User: The target is the bacterial surface protein 26-residue repeat from Eubacteriales, possibly a single domain of it.

Target sequence: MSTFFIPHQYKNLIFVPKNKESINLPEDVINIGDCAFEHCKDLNSISLPEGITSIGFRAFGNCSSLSSIELPGGLTEIERSVFSDCSSLSSIGLPEGLTSIGQYAFSNCSSLSSIELPEGLTEIERDVMWYKKS

Starting minibinder: MKPKIKLILPITDSEGNLVEFEIEVDDEDDISKVLVVKKALREALKNGDEEAVEEILKLYKSL

This is the structural model for those sequences.
Amino acid sequence: MSTFFIPHQYKNLIFVPKNKESINLPEDVINIGDCAFEHCKDLNSISLPEGITSIGFRAFGNCSSLSSIELPGGLTEIERSVFSDCSSLSSIGLPEGLTSIGQYAFSNCSSLSSIELPEGLTEIERDVMWYKKS
Amino acid sequence: MKPKIKLILPITDSEGNLVEFEIEVDDEDDISKVLVVKKALREALKNGDEEAVEEILKLYKSL
Repeated sequence: MSTFFIPHQYKNLIFVPKNKESINLPEDVINIGDCAFEHCKDLNSISLPEGITSIGFRAFGNCSSLSSIELPGGLTEIERSVFSDCSSLSSIGLPEGLTSIGQYAFSNCSSLSSIELPEGLTEIERDVMWYKKS
Repeated sequence: MKPKIKLILPITDSEGNLVEFEIEVDDEDDISKVLVVKKALREALKNGDEEAVEEILKLYKSL
């Protein structure tokens, strides 16, 4: 049984059940909160509503089974650590309007072998693809 | 040592053709230099300067 944010009043997703392999989000979600999917270790796929304009710090942190994701077209930045430790992530679709990628956004994404950068990208923070060395 | 990651840079030339460049980086590369490389490649393609494109790709690792 899915447990989630207060719908329609805030349009913010605060957290989800951690043991789901897939999750269907309400269509009216606009903001994915900080750490909303953090440690969703069984999540292997997710479809994000196109109305989303904000994905918070470490929102998909440690989604170690997530294999691919397409980011919604209205997203203009990938915040700090959003996909940190997504070790199975091998494919990510960056939206054309993306202008910045935050620090550690893809850190320890050890299955990610290539990424297409959108033409409008103007800022890339340090250590976007940082790997732990020790 | 971590594996290298390919960054794919699609750039539209002056004739509207999509030209894709691949650049490999690792955890010791300053990925922000990629933006400088992308801008230089776009300008070289606008001028049809193939020699400049080759020079830019050779030099990106030394930036």

Reply: All structures here are modelled, so every effect on binding is a prediction rather than a measurement.

User: What does Pro3Phe/Lys6Tyr/Asp27Trp/Lys38Glu do to the binder?

Reply: Predicted binding is reduced, and the starting design remains the current lead. In that design, binder Lys6 pairs its strand backbone with target Ser113 and Ile115, while Lys38, on the binder's first helix, hydrogen-bonds to the backbone of target Pro118 and Glu119. The variant cannot be placed reliably. A glutamate near target Glu119 might be repelled, but any of the four replacements could be responsible.

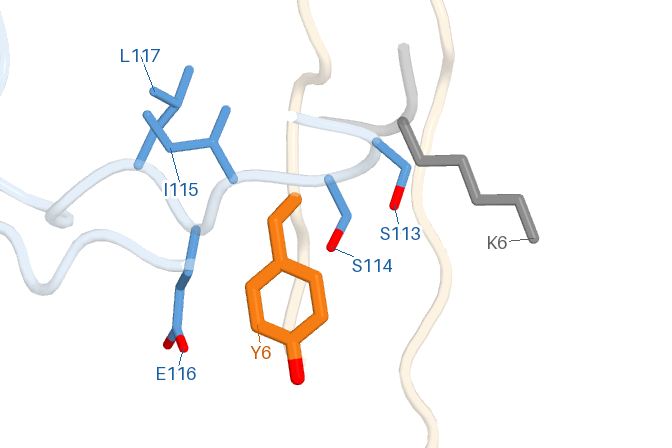
Lys6Tyr laid onto the earlier pose, with the old side chain gray, the new one orange and target Ser113 to Leu117 blue. Each close-up shows one of several predicted models, with close polar atoms joined by dashes; only those that persist from model to model count as bonds in the text.

User: What about Pro10Lys/Thr12Lys/Ser32Arg?

Reply: The modelled interaction gets stronger, making this the current lead. On the binder's first strand, Pro10 only rests against target Glu116, whereas Lys10 adds a salt bridge. Binder Lys12 finds no steady partner. On the helix, Arg32 reaches further than serine and hydrogen-bonds to the backbone of target Ile124 and Glu125, despite the like charge of target Arg126. The pose also shifts, so no single replacement can take the credit.

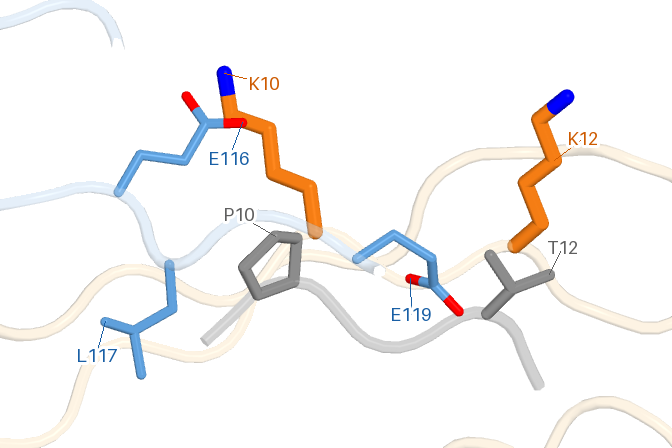
Pro10Lys/Thr12Lys beside target Glu116, Leu117 and Glu119.

User: How does Asp27Ser/Lys38Ile compare?

Reply: Predicted binding is essentially unchanged, so the current lead stays. Binder Ile38 cannot make lysine's hydrogen bonds to the backbone of target Glu119 and Leu121. The pose shifts, and Ser27 in a binder loop settles against target Trp130 and Tyr131. Gains may offset losses, or those hydrogen bonds may matter little.

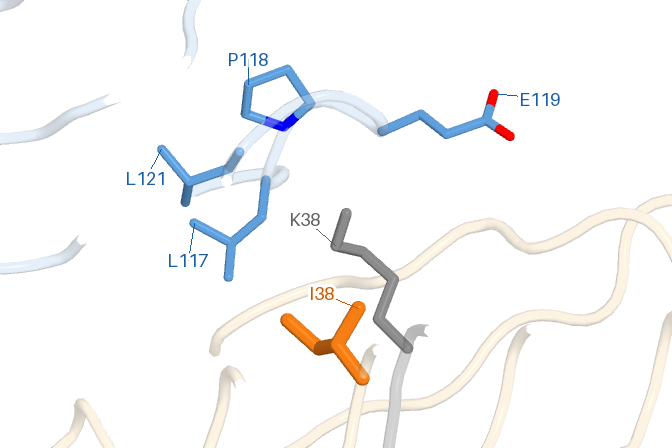
Lys38Ile with target Leu117, Pro118, Glu119 and Leu121.

User: And Ile5Leu/Glu28Asp?

Reply: This pair improves predicted binding and is carried forward. Binder Leu5 keeps isoleucine's contacts with target Ser113 to Ile115 and Met129, but not with Leu112 or Trp130. On the helix, the shorter Asp28 retains a hydrogen bond to the backbone of target Asp127 and adds one to Val128. That bond may help, although the acid still sits near a like charge.

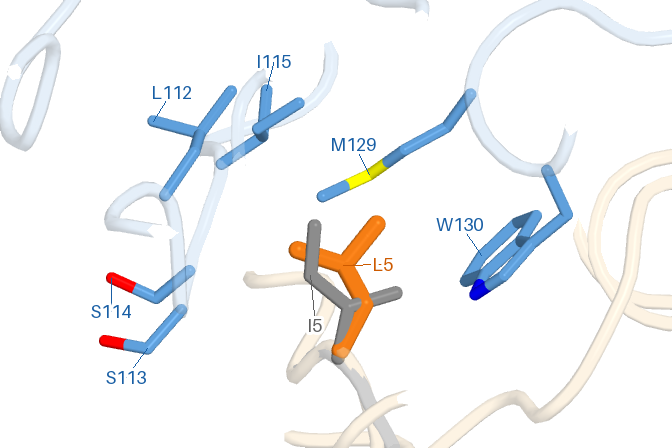
Ile5Leu with target Leu112 to Ile115, Met129 and Trp130.

User: What happens with Lys4Ile/Lys10Arg?

Reply: The modelled interaction is about as strong as before, and neither replacement is kept. Binder loop position 4 only grazes target Ser113 with either side chain. Binder Arg10 reproduces lysine's salt bridge to target Glu116, suggesting that either positive group can serve in this setting.

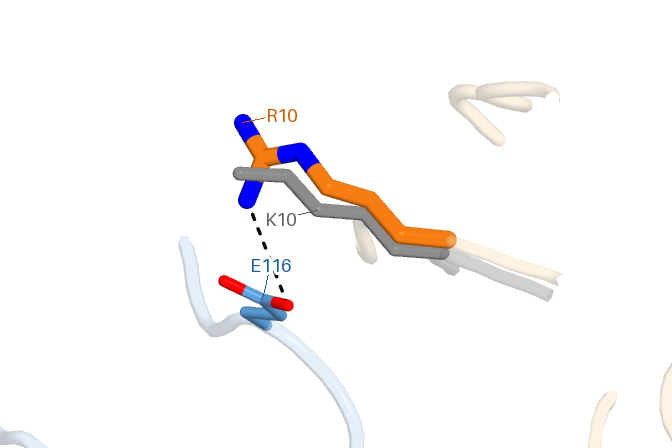
Lys10Arg beside target Glu116.

User: What about Leu7Lys/Asp27Thr?

Reply: Predicted binding is sharply reduced, so the current lead stands. Leu7, on the binder's first strand, lies against target Leu117, while binder Asp27 hardly meets the target. The variant has no dependable pose. Putting a charge into a hydrophobic contact is the likelier cause, though the pair does not isolate it.

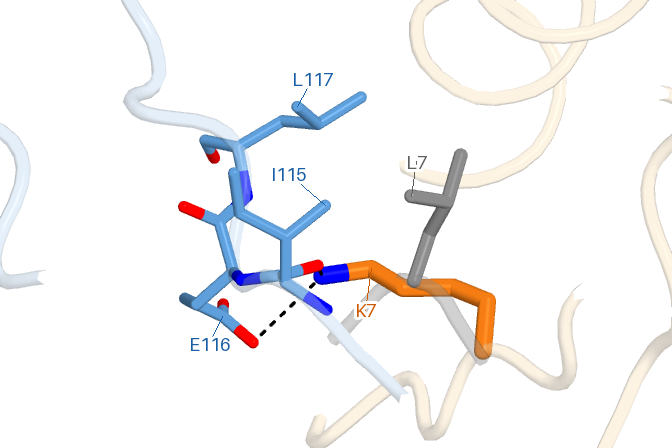
Leu7Lys with target Ile115, Glu116 and Leu117.

User: How does Leu5His/Asp27Asn fare?

Reply: The modelled interaction gets weaker, and the variant is dropped. Binder His5 hydrogen-bonds to the backbone of target Leu112 and still touches Met129, but loses leucine's packing along Ser113 to Ile115. Binder Asn27 gains contacts with target Trp130 and Tyr131, while neighbouring Asp28 lets go of target Asp127. The new contacts apparently do not repay the losses.

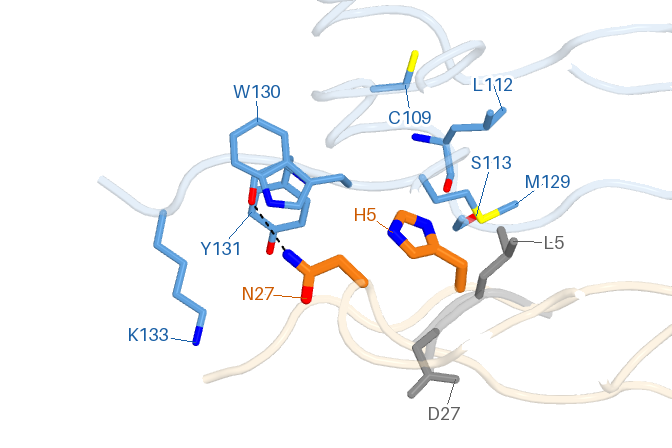
Leu5His/Asp27Asn with target Leu112, Ser113 and Met129 to Tyr131.

User: And Asp28Glu/Leu35Asp/Lys38Val?

Reply: Predicted binding falls steeply, and none of these helix replacements is kept. In the current lead, binder Asp28 and Lys38 hydrogen-bond to the target backbone, and Leu35 sits against target Leu121 and Glu123. No reliable pose emerges for the variant, but aspartate at binder position 35 plausibly removes hydrophobic packing while bringing two acids together.

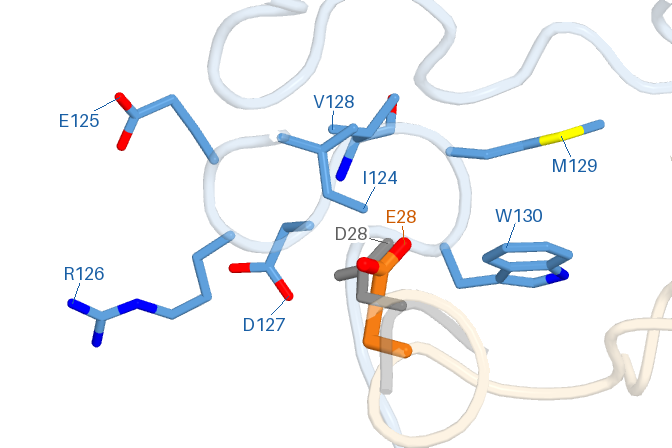
Asp28Glu laid onto the earlier pose, beside target Ile124 to Trp130.

User: What does Leu7Met/Asp27Asn do?

Reply: It reduces predicted binding, leaving the current lead in place. Binder Met7 only brushes target Ile115 and Leu117, where leucine packs against the latter. Binder Asn27 has no steady contact, and Arg32 loses its hydrogen bond to target Glu125. Flexible methionine may fit less well than a branched side chain, so hydrophobicity alone may not suffice.

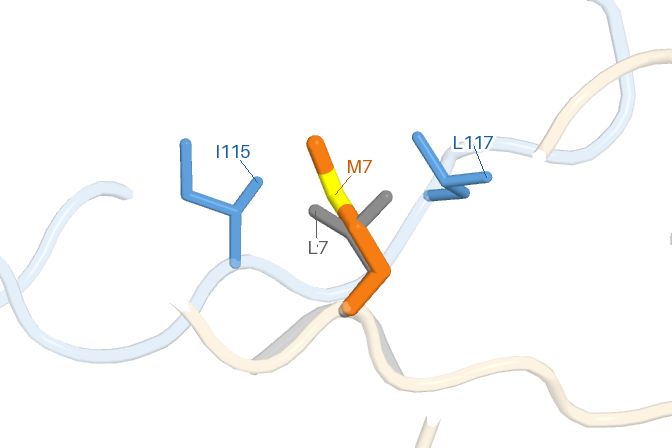
Leu7Met beside target Ile115 and Leu117.

User: What about Lys10Arg/Leu35Tyr/Lys38Val?

Reply: The modelled interaction is much weaker, so the variant is set aside. It has no trustworthy pose to inspect. Binder Arg10 is tolerated in an earlier variant, which points toward the helix. Tyrosine may be too bulky for leucine's place against target Leu121 and Glu123, and valine cannot supply lysine's hydrogen bonds.

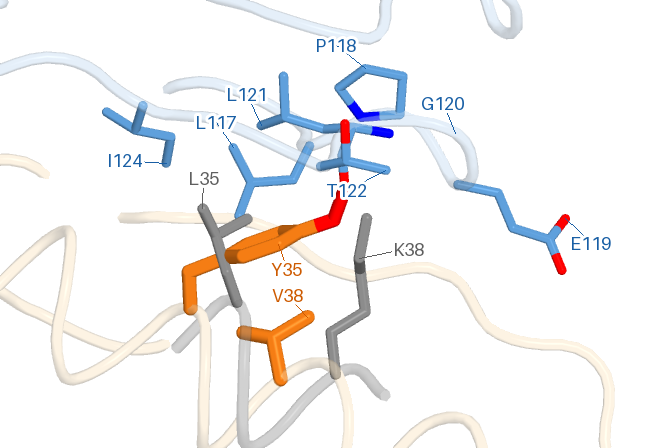
Leu35Tyr/Lys38Val with target Leu117 to Thr122 and Ile124.

User: How does Pro3Lys/Asp26Ser compare?

Reply: Predicted binding is improved, and this becomes the current lead. Both binder loop positions go from little or no contact to hydrogen bonding with target Trp130 through backbone atoms, and Lys3 also touches target Ser110. Removing proline frees a backbone NH, and removing aspartate may suit this acidic surface. Either could contribute.

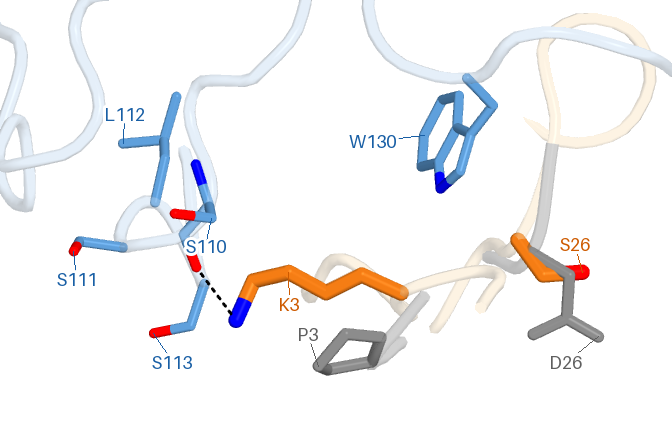
Pro3Lys/Asp26Ser with target Ser110 to Ser113 and Trp130.

User: And Lys3Ala/Lys6Arg?

Reply: The modelled interaction weakens, so both lysines stay. Binder Arg6 preserves the strand pairing with target Ser113 and Ile115. Binder Ala3, however, touches target Tyr131 instead of Ser110 and Trp130, and binder Leu5, Ser26 and Ile31 also lose that tryptophan. This wider disengagement is the likelier explanation.

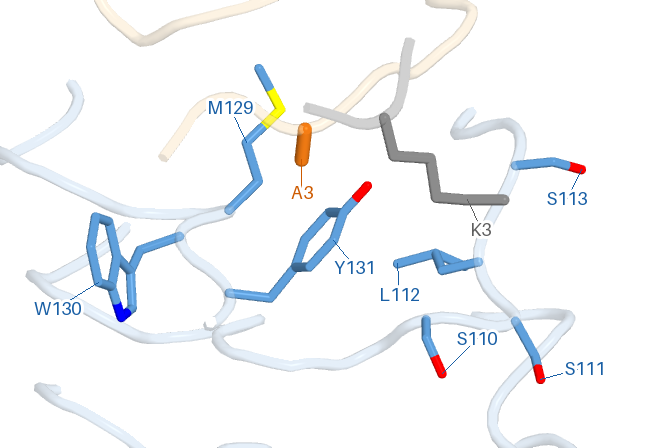
Lys3Ala with target Ser110 to Ser113 and Met129 to Tyr131.

User: What happens with Leu5Tyr/Leu7Ile/Ile31Leu?

Reply: Predicted binding is greatly reduced, and the current lead holds. Binder Tyr5 gains a hydrogen bond to the backbone of target Met129 but leaves Ser114 and Ile115. Binder Ile7 still meets target Leu117, and Leu31 on the helix still meets target Ile124. Binder Lys3, Asp28 and Arg32 all lose hydrogen bonds, perhaps because the bulky ring disturbs the fit, though its effect is not isolated.

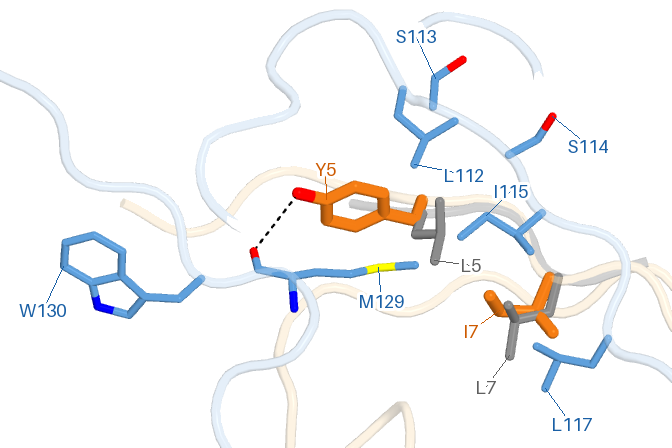
Leu5Tyr/Leu7Ile with target Leu112 to Ile115, Leu117, Met129 and Trp130.

User: What about Leu7Ile/Asp27Ser/Asp28Asn/Lys38Arg?

Reply: The modelled interaction gets stronger, and all four are carried forward. Binder Ile7, Ser27 and Arg38 keep their predecessors' contacts. The clearest difference is binder Asn28, which removes the like charge beside target Asp127 and hydrogen-bonds to the backbone of Val128, Met129 and Trp130. An amide can both donate and accept hydrogen bonds, which may outweigh those lost at binder Ser26 and Arg32.

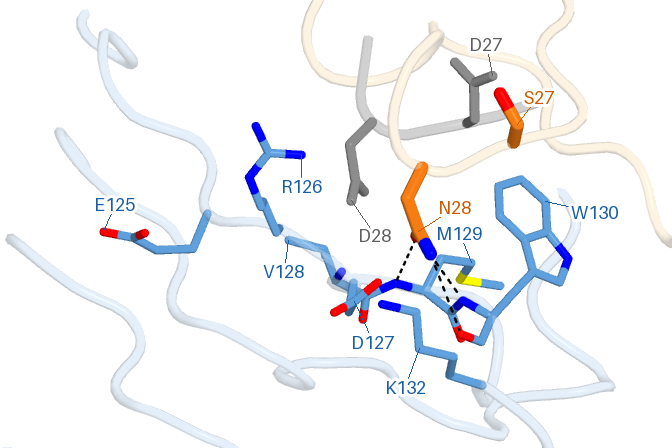
Asp27Ser/Asp28Asn with target Glu125 to Trp130 and Lys132.

User: How does Arg38Ile/Ala40Lys/Arg42Gln/Leu57Lys fare?

Reply: Predicted binding improves, so this is now the current lead. Binder Ile38 trades arginine's hydrogen bonds for packing against target Glu119. Binder Gln42 gives up a salt bridge but hydrogen-bonds to both the side chain and backbone of that glutamate, which binder Ile11 and Lys12 now also reach. This closer enclosure may explain the gain. Binder Lys40 and Lys57, on the first and second helices, have no steady target contact, so any contribution from them is unexplained.

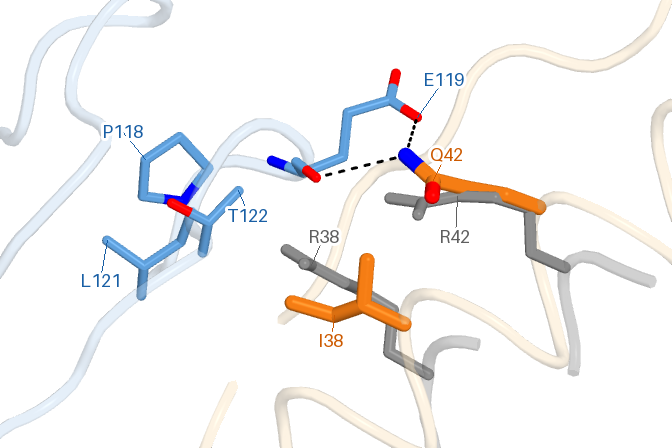
Arg38Ile/Arg42Gln with target Pro118, Glu119, Leu121 and Thr122.

User: And Lys3Phe/Lys10Arg/Lys12Arg/Val34Ala?

Reply: The modelled interaction becomes far weaker, and the variant is discarded. Binder Phe3 touches target Met129 instead of Trp130. Here binder Arg10 lacks the salt bridge to target Glu116, and Arg12 loses the backbone hydrogen bond to target Glu119. Binder helix position 34 remains peripheral. Since Arg10 forms the bridge in an earlier variant, its loss probably depends on the surrounding changes.

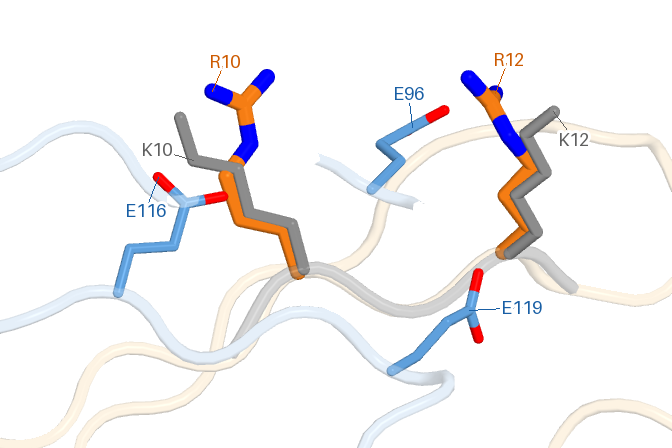
Lys10Arg/Lys12Arg with target Glu96, Glu116 and Glu119.

User: What does Lys3Arg/Lys6Gln/Lys10Val/Lys12Gln do?

Reply: It greatly reduces predicted binding, and the current lead is retained. Without a credible pose, the cause is uncertain. The binder's first strand loses positive charge near target Glu116 and Glu119, and valine cannot form the salt bridge of binder Lys10, so poorer charge complementarity is a reasonable inference.

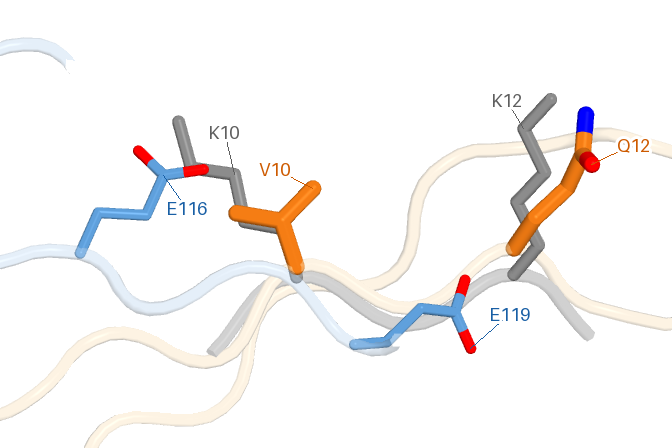
Lys10Val/Lys12Gln laid onto the earlier pose, beside target Glu116 and Glu119.

User: Which design is best overall, and what does this target want?

Reply: The best is the variant that adds Arg38Ile/Ala40Lys/Arg42Gln/Leu57Lys. Its predicted binding is far better than the starting design's, and its interface is modelled with confidence.

Final sequence: MKKKLKIILKIKDSEGNLVEFEIEVSSNDDIRKVLVVIKKLQEALKNGDEEAVEEIKKLYKSL

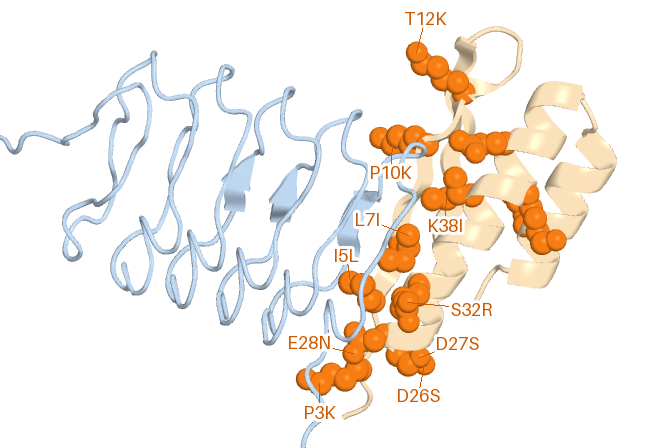
The whole final complex, with the target pale blue, the binder pale orange and side chains that differ from the start as orange spheres.

The predictions favor a binder strand that pairs with target Ser113, Ile115 and Leu117 through the backbone of positions 6 and 8. Around it, they favor branched hydrophobic side chains: leucine at binder positions 5 and 9, and leucine or isoleucine at 7. Lysine at 10 complements target Glu116, and lysine at 3 lies against target Trp130.

On the binder's helix, they favor a neutral amide at 28 for the backbone of target Val128 to Trp130, arginine at 32 for the backbone of target Ile124, and aliphatic Ile31 and Leu35 for packing. Position 38 accepts lysine, arginine or isoleucine, and in the best design it surrounds target Glu119 together with binder Ile11, Lys12 and Gln42.

The predictions disfavor variants with histidine or tyrosine at binder position 5, lysine or methionine at 7, aspartate or tyrosine at 35 alongside valine at 38, or less positive charge along the first strand. Because every variant combines replacements, each of these preferences is an inference.